Engineer: The target is a bacterial transferase of the hexapeptide-repeat family: MKKSVLTGPDNYFSLYDHCYTDTDKPIIIQGAYKLNNNGHDEMIIGEGSWIGTHCAIIGDVHIGKHCVVAANSVVTKDIPDYCVVAGAPAKIIKKYDFETKEWIRNK

The starting antibody Fv, numbered sequentially along each chain, is: VH: QVQLVQSGAEVKKPGASVKVSCKASGYTSTDYNIHWVRQAPGQRLEWMGWILIKSGIARYSQKFQDRVTITRDTSTTTAYMELSSLRSEDTAVYYCALPPASSSITALAIWGQGTMVTVSS VL: DIVMTQSPDSLAVSLGERATINCKSSQSLDYGGILDDFLAWYQQKPGQPPNLLIYWASNRLSGVPDRFSGSGSGTDFTLTISSLQAEDVAVYYCHQEGGWPLTFGGGTKVEIK

Predicted structure:
């Protein structure tokens, strides 16, 4: 139940075939092959997440809620809720701090 | 610590191909990407593409997509850039580069020494 | 492609004085304020590979002298050398990672007046 996931153009998604968790993806996924890097049976992109332009989301990745994947990133590992990631391979560069209500740079 | 050492200079004729190597040393993991960047004499730097060392996934600038192939050999920690159908305007220094290891910085902090490729008839 | 336009093409600055280099992108490099602008500055001396100075518009790489600072956001970026030293004679390039493909500016040659 992903209400809104924003994606830029030219993204590549390669997913893990589903085993039973059916259809909780808010965007069209084309062409899938099995990669088991995270111990899941599917790819999930959480509600409210924003995928930048020209990203690649590879394998059985769970991207949490309200994440931002910066342009040109390659995501191969799970991302917790409320994280900003960048790079290839993508690494967490910011996390949301609920006490200060700010995105805090991850070192 | 982390170093990139490239293969030596090459002289090629138009229409040939060139394959430049870039050996990485001092890394503790394979979880990084290597970029290829060229610079013609007196010109700006020009990004060509990258490869993820672990997976072998490569992405290319559209300008070079039809002529460039970036590969790697994990056993020797070496990346390769092959440019085909060479023209005189491909005369340039070719660099490999990567972001700092064990960091979230994406900018290119580590560069190879460069490989001069000269295309002349 | 995102075109990176640097100005000036060259400048001459007296030792100890301020050098200012501008870089303008044809598209905004921000992510609505959530992300740092993915802009870097490189220094290149003759016969050498580029040397990273600034990443994410304003962050100085460890080991880079304090006289180098980056500023700006969106489409307009500046590299400032607060007190030019002899070893700062080089060509400086901006570079963006906010779009595809990654692109460099045309360079700015800094010389001593």
């Amino acid at each position: 139940m992903k209400k809104s996931v924003l994606t830029g153009p030219d993204n590549y998604f390669s997913l893990y075939d589903h085993c039973y968790t059916d259809t909780d993806k808010p965007i069209i996924i084309q062409g899938a092959y099995k990669l088991n890097n995270n111990g899941h049976d599917e790819m999930i992109i959480g509600e409210g997440s924003w995928i930048g332009t020209h990203c690649a989301i590879i394998g059985d990745v769970h991207i949490g809620k309200h994440c931002v994947v910066a342009a040109n990133s390659v995501v191969t590992k799970d991302i917790p809720d409320y994280c900003v990631v960048a790079g290839a391979p993508a690494k967490i560069i910011k996390k949301y701090d609920f006490e200060t209500k700010e995105w805090i740079r991850n070192k | 610590q982390v170093q990139l050492v490239q293969s030596g200079a090459e002289v090629k004729k138009p229409g040939a191909s060139v394959k430049v190597s870039c050996k990485a040393s001092g890394y503790t993991s394979t979880d990084y990407n290597i970029h290829w960047v060229r610079q013609a004499p007196g010109q700006r730097l020009e990004w060509m593409g990258w490869i993820l060392i672990k997976s072998g996934i490569a992405r290319y600038s559209q300008k070079f997509q039809d002529r460039v192939t970036i590969t790697r050999d994990t056993s020797t920690t070496t990346a390769y850039m092959e440019l085909s159908s060479l023209r005189s305007e491909d005369t340039a220094v070719y660099y490999c580069a990567l972001p700092p290891a064990s960091s979230s910085i994406t900018a290119l902090a580590i560069w190879g020494q460069g490989t001069m490729v000269t295309v002349s008839s | 492609d995102i075109v990176m336009t640097q100005s000036p093409d060259s400048l001459a600055v007296s030792l100890g004085e301020r050098a200012t280099i501008n870089c303008k992108s044809s598209q905004s490099l921000d992510y609505g304020g959530i992300l740092d602008d993915f802009l870097a500055w490189y220094q290149q001396k003759p016969g050498q590979p580029p040397n990273l100075l600034i990443y994410w518009a304003s962050n100085r790489l460890s080991g880079v002298p304090d006289r180098f600072s980056g500023s700006g956001s969106g489409t307009d970026f500046t590299l400032t050398i607060s007190s030019l030293q002899a070893e700062d004679v080089a060509v400086y390039y901006c570079h963006q990672e906010g779009g595809w493909p990654l692109t460099f500016g045309g360079g700015t040659k800094v010389e001593i007046k």

Analyst: Every structure here is computed, and each reported effect rests on a prediction model's interface score rather than a measurement.

Engineer: What does VL W56Y do? That CDR-L2 tryptophan rests against the target's Ile93 and Arg105.

Analyst: It is predicted to be tolerated, with no real change, so the starting design remains the current lead. Tyrosine only grazes those residues, but VH Ser104 and VL Phe38 move against target Ile93, and VH Ser104 hydrogen-bonds to the target's Asn106 backbone. These neighbours may make up for the smaller ring.

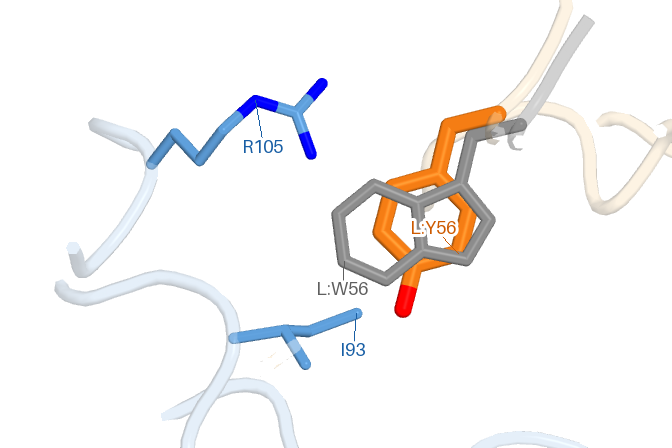
VL W56Y beside target Ile93 and Arg105, with the old side chain gray, the new one orange and the target's residues blue. The close-ups each come from a single predicted structure, whose polar contacts are dashed; the discussion ignores those that don't recur across predictions.

Engineer: How about VH R59H with VL G99L? VH Arg59 lies against target His54 and hydrogen-bonds to its backbone, while the backbone of VL Gly99 bonds to target Asn72.

Analyst: The pair underperforms in silico and is dropped. The model cannot place this design with confidence, so there are no new contacts to read. Histidine may lack arginine's reach, or leucine may crowd a CDR-L3 turn that suits glycine.

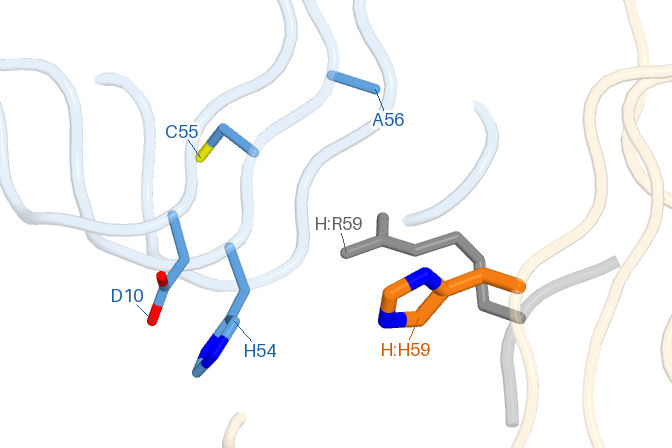
VH R59H with target Asp10, His54, Cys55 and Ala56.

Engineer: Take VL Y31L with VL W56Q. VL Tyr31, in CDR-L1, contacts target Trp50 and hydrogen-bonds to the target's Ala71 backbone. VL Trp56 covers target Ile93 and Arg105.

Analyst: That design is a poorer predicted binder than the current lead. Leucine still meets target Trp50 but has no hydroxyl to offer Ala71. Glutamine hydrogen-bonds to target Arg105 but gives up the packing. Losing aromatic surface is a plausible cost, though neither mutation can be blamed alone.

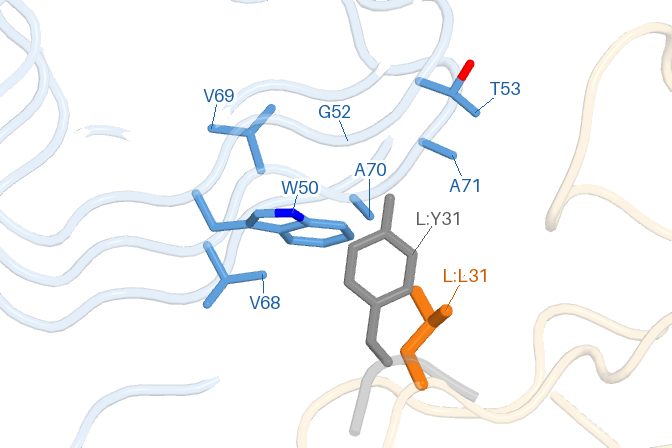
VL Y31L with target Trp50, Gly52, Thr53, Val68, Val69, Ala70 and Ala71.

Engineer: And VH I57V with VL D36L? VH Ile57 touches target Ile58, and VL Asp36 forms salt bridges with target Lys94 and Arg105.

Analyst: It comes out about level by the score, and the current lead stays. Valine makes no lasting contact, leucine leans on target Lys94, and VL Asn59 picks up a hydrogen bond to target Arg105. The salt bridges appear replaceable, perhaps because charge pairs near solvent gain little over interacting with water.

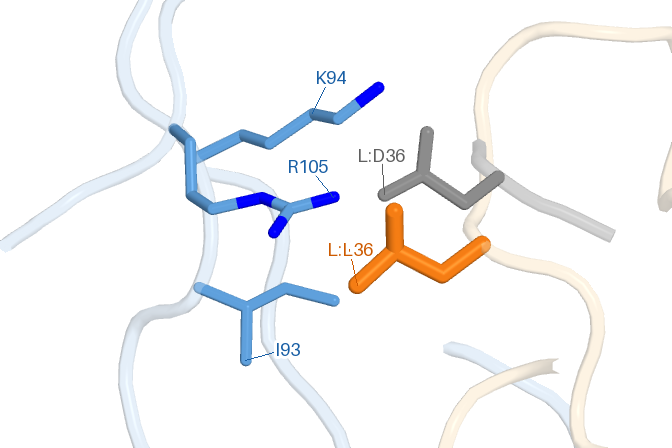
VL D36L with target Ile93, Lys94 and Arg105.

Engineer: What happens with VH L52Y? This CDR-H2 leucine sits against target Val74 and Pro89.

Analyst: The mutation is predicted to be advantageous, and the design becomes the current lead. Tyrosine keeps those contacts and extends to target Thr76 and Ala88. Elsewhere, VH Ile57 reaches target Tyr12 and VL Phe38 reaches target Ile93, while VH Arg59 loses its bond to the target's His54 backbone. The broad ring probably covers this largely nonpolar patch more fully.

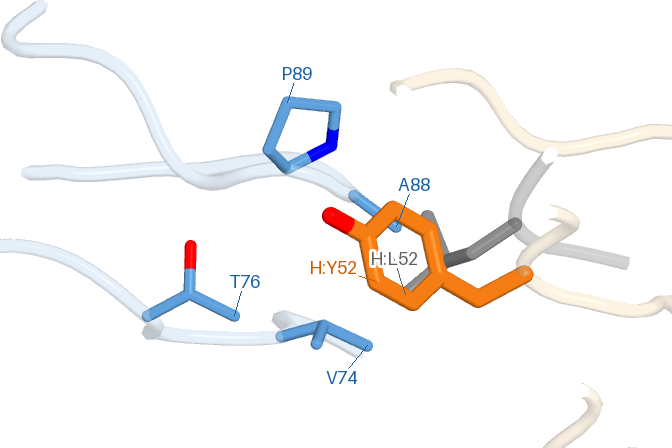
VH L52Y with target Val74, Thr76, Ala88 and Pro89.

Engineer: Now consider VL D36R with VL E97D. VL Asp36 pairs with target Lys94 and Arg105, and VL Glu97, in CDR-L3, bonds through its backbone to target Asn72.

Analyst: This is far inferior by the score and is discarded. The binder shifts, arginine finds no stable partner, aspartate only brushes target Ala71 and Asn72, and VL Trp56 comes off target Ile93. Since neutral leucine was tolerated at VL 36, repulsion from the basic patch is likelier than the mere loss of salt bridges. Shortening VL Glu97 may also contribute.

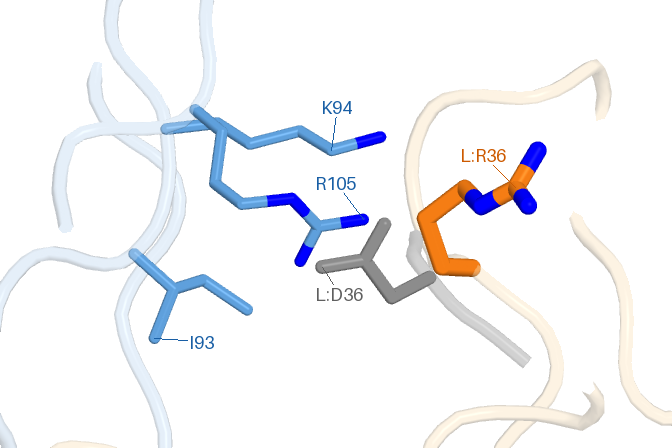
VL D36R with target Ile93, Lys94 and Arg105.

Engineer: What about VH D31Y with VH S55R? In the current lead, VH Asp31 of CDR-H1 lies against target Pro89, and VH Ser55 of CDR-H2 just brushes target Ile58.

Analyst: Together they are predicted to be severely damaging, and neither is kept. No reliable binding arrangement emerges, so any cause is conjecture. Both add bulk, and the first removes an acid that paired with target Lys77 in the starting design.

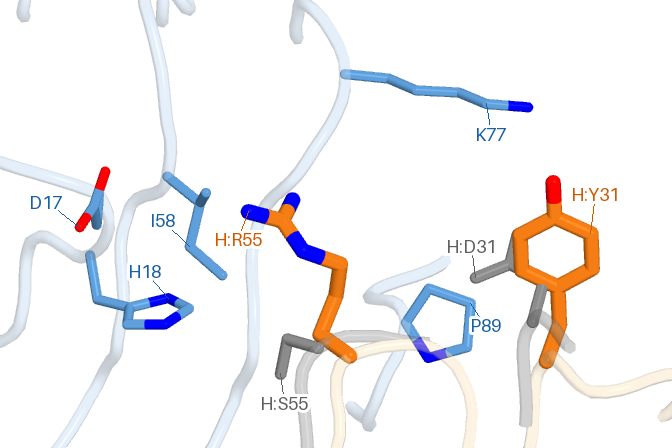
VH S55R and VH D31Y with target Asp17, His18, Ile58, Lys77 and Pro89.

Engineer: Next is VH A101I in CDR-H3 with VL D37M in CDR-L1. Neither original residue touches the target consistently.

Analyst: The design outperforms the current lead in silico and replaces it, so both mutations carry forward. The new side chains make no consistent target contact either, which leaves the gain unexplained by the contacts. An effect on loop shape is possible.

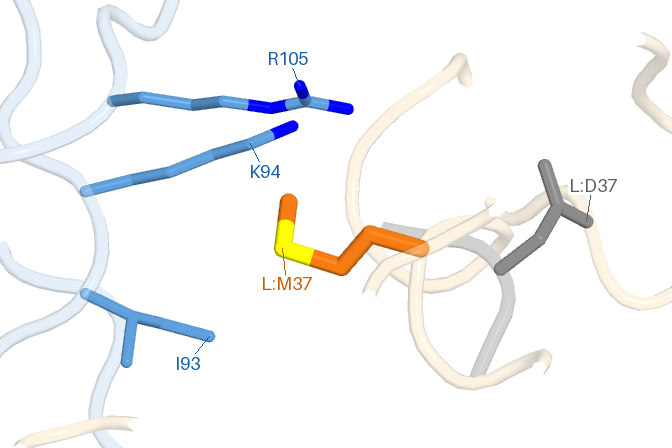
VL D37M with target Ile93, Lys94 and Arg105.

Engineer: How does VL E97H fare alone? The glutamate now makes only glancing contact with target Asn72.

Analyst: It gives a much poorer predicted binder and is set aside. The histidine's backbone bonds to target Asn72, and the VH Ile101 backbone to target Lys91, but VH Trp50 and VH Tyr52 both leave target Ala88. Those changes hardly account for so large a drop. The glutamate may support the binder's own loops, which would also fit the result with aspartate here.

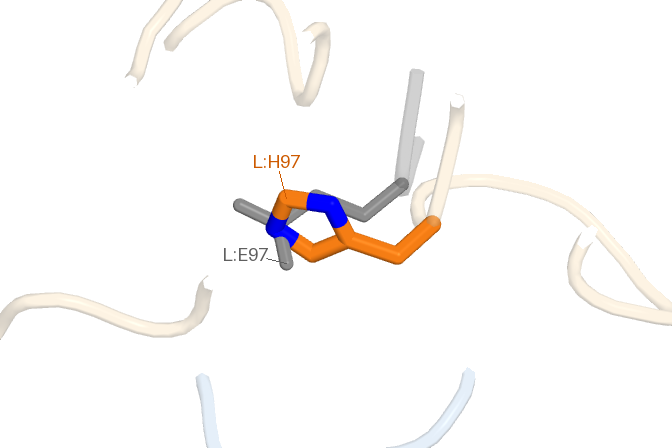
VL E97H, with no target residue near enough to be drawn.

Engineer: And VL I34F? This CDR-L1 isoleucine contacts target Trp103, and its backbone hydrogen-bonds to target Lys94.

Analyst: Phenylalanine is inferior by the score, so isoleucine stays. The ring still meets target Trp103, but the backbone bond disappears. The larger side chain may push the loop slightly out of position.

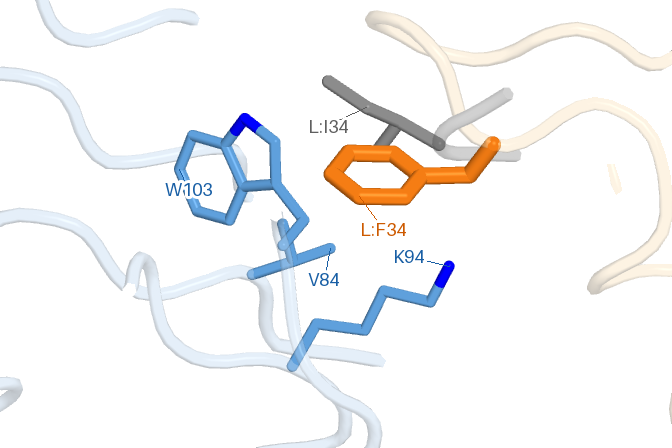
VL I34F with target Val84, Lys94 and Trp103.

Engineer: Suppose VH N33L is combined with VL F38T. VH Asn33, in CDR-H1, touches target Ala88 and bonds to its backbone. VL Phe38, in CDR-L1, lies across target Ala70, Ala86 and Ile93.

Analyst: The combination is a better predicted binder and takes over as the current lead. The binder resettles, with leucine against target Val74, Ala88 and Pro89, and threonine making no persistent contact. VH His35 now bonds to the target's Ala88 backbone, VH Asp31 trades target Pro89 for a salt bridge with Lys77, and VH Trp50 moves from target Ala88 to Ala56. VH Tyr52 leaves target Val74.

Leucine plausibly suits the nonpolar patch while histidine takes over the hydrogen bond, and removing the phenyl ring may allow the shift. The credit belongs to the pair.

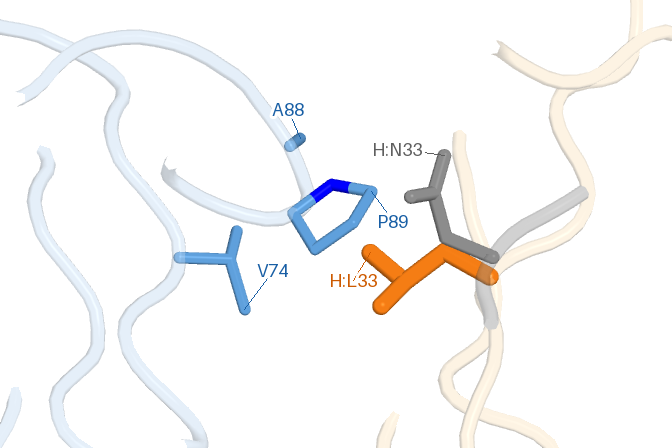
VH N33L with target Val74, Ala88 and Pro89, the old binder superimposed on the new pose.

Engineer: What of VH S103W with VL W56M? The backbone of VH Ser103, in CDR-H3, bonds to target Lys91. VL Trp56 contacts target Ile93, Arg105 and Asn106, with a backbone bond to Arg105.

Analyst: This design underperforms in silico and is not retained. The new tryptophan only skims target Lys91 and Ile92, though the VH Ser102 backbone now bonds to Lys91. Methionine keeps the backbone bond but loses the packing. New contacts from VH Asp31 to target Thr76 and VL Leu35 to target Ala70 apparently do not compensate. A ring may be preferred at VL 56, but methionine, like glutamine, appears only alongside another mutation.

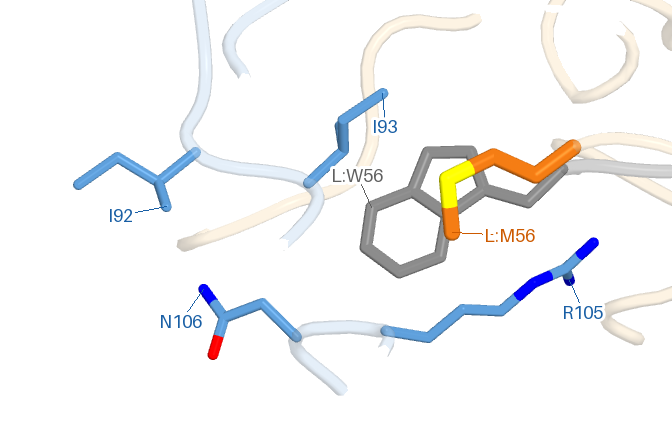
VL W56M with target Ile92, Ile93, Arg105 and Asn106.

Engineer: Then VH T106M with VL S58Y? VH Thr106, in CDR-H3, sits against target Gly87 and Lys91, and VL Ser58, in CDR-L2, hydrogen-bonds to target Arg105.

Analyst: They are predicted to be damaging, so the current lead stands. Methionine lies on target Ala86 and Gly87, while tyrosine holds no contact. Some contacts form elsewhere, but VH Arg59 loses its bond to target Ser14, and VH Ser104 its bond to the target's Lys107 backbone. Small hydroxyl side chains may fit this polar network better.

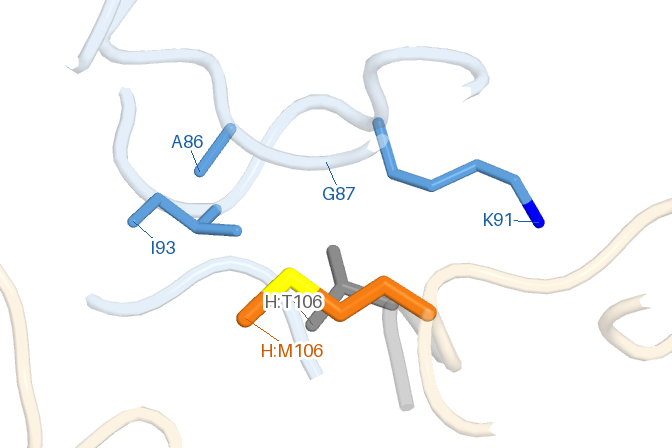
VH T106M with target Ala86, Gly87, Lys91 and Ile93.

Engineer: How about VH P99E with VH S104E, both in CDR-H3? The proline rests on target Pro89, and the serine bonds to the target's Lys107 backbone.

Analyst: The result is a far poorer predicted binder, and both are dropped. The model finds no trustworthy placement. Replacing proline could loosen the loop and put a charge against a nonpolar surface, though the other glutamate could also be responsible.

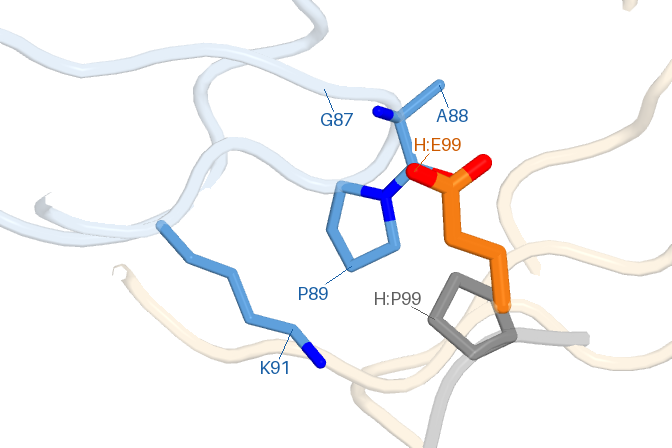
VH P99E with target Gly87, Ala88, Pro89 and Lys91, the variant superimposed on the earlier design's pose.

Engineer: What does VH Y52L do, restoring the original residue? The tyrosine now hydrogen-bonds to target Asn37 and contacts target Ile58 and Thr76.

Analyst: It underperforms by a wide margin in silico, so tyrosine stays. Leucine keeps the packing but cannot bond to target Asn37, and VH Arg59 lets go of target Ser14. Tyrosine is favored in both backgrounds, probably for its reach and, in this pose, its hydroxyl.

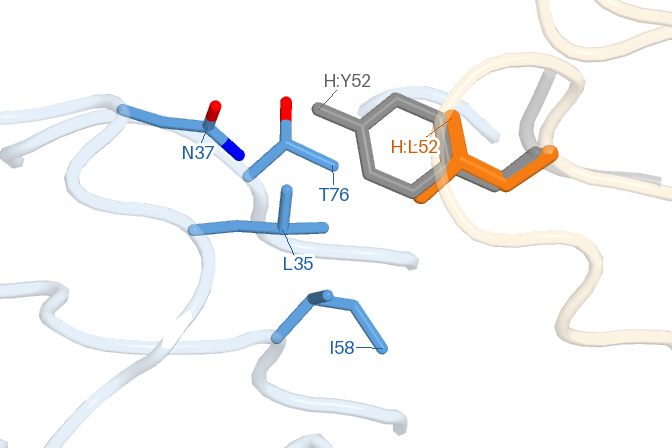
VH Y52L with target Leu35, Asn37, Ile58 and Thr76.

Engineer: Which design is best overall?

Analyst: The one carrying VH N33L, L52Y and A101I with VL D37M and F38T. It is far superior to the start by the score, with a moderately confident predicted interface. Its sequence is: VH: QVQLVQSGAEVKKPGASVKVSCKASGYTSTDYLIHWVRQAPGQRLEWMGWIYIKSGIARYSQKFQDRVTITRDTSTTTAYMELSSLRSEDTAVYYCALPPISSSITALAIWGQGTMVTVSS VL: DIVMTQSPDSLAVSLGERATINCKSSQSLDYGGILDMTLAWYQQKPGQPPNLLIYWASNRLSGVPDRFSGSGSGTDFTLTISSLQAEDVAVYYCHQEGGWPLTFGGGTKVEIK

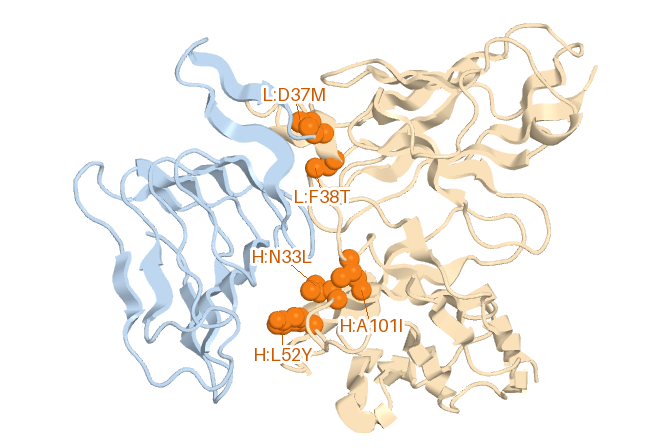
The whole final complex, with the target pale blue, the binder pale orange and side chains that differ from the start as orange spheres.

Engineer: What does this target want from a binder?

Analyst: The predictions favor nonpolar cover over target Val74, Ala88 and Pro89, shared by VH Leu33, Trp50 and Pro99, with VH His35 bonding to the Ala88 backbone. The best-supported choice is tyrosine at VH 52, reaching target Asn37, Ile58 and Thr76. Nearby, VH Asp31 pairs with target Lys77, and VH Arg59 bonds to target Ser14. CDR-H3 holds target Lys91 largely through its backbone and seems to prefer small polar residues at VH 103, 104 and 106.

On the light chain, they favor glutamate at VL 97, with CDR-L3 bonding to target Asn72, and isoleucine at VL 34, against target Val68 and Val84. Aromatics appear to suit VL 31, facing target Trp50, and VL 56, facing target Ile93 and Arg105, where VL Met37 also packs in the final pose.

The predictions argue against histidine at VL 97, phenylalanine at VL 34 and leucine at VH 52. More tentatively, because the evidence comes from paired mutations, they disfavor positive charge facing target Lys94 and Arg105, acids at VH 99 and 104, and bulky replacements for the small residues lining the interface.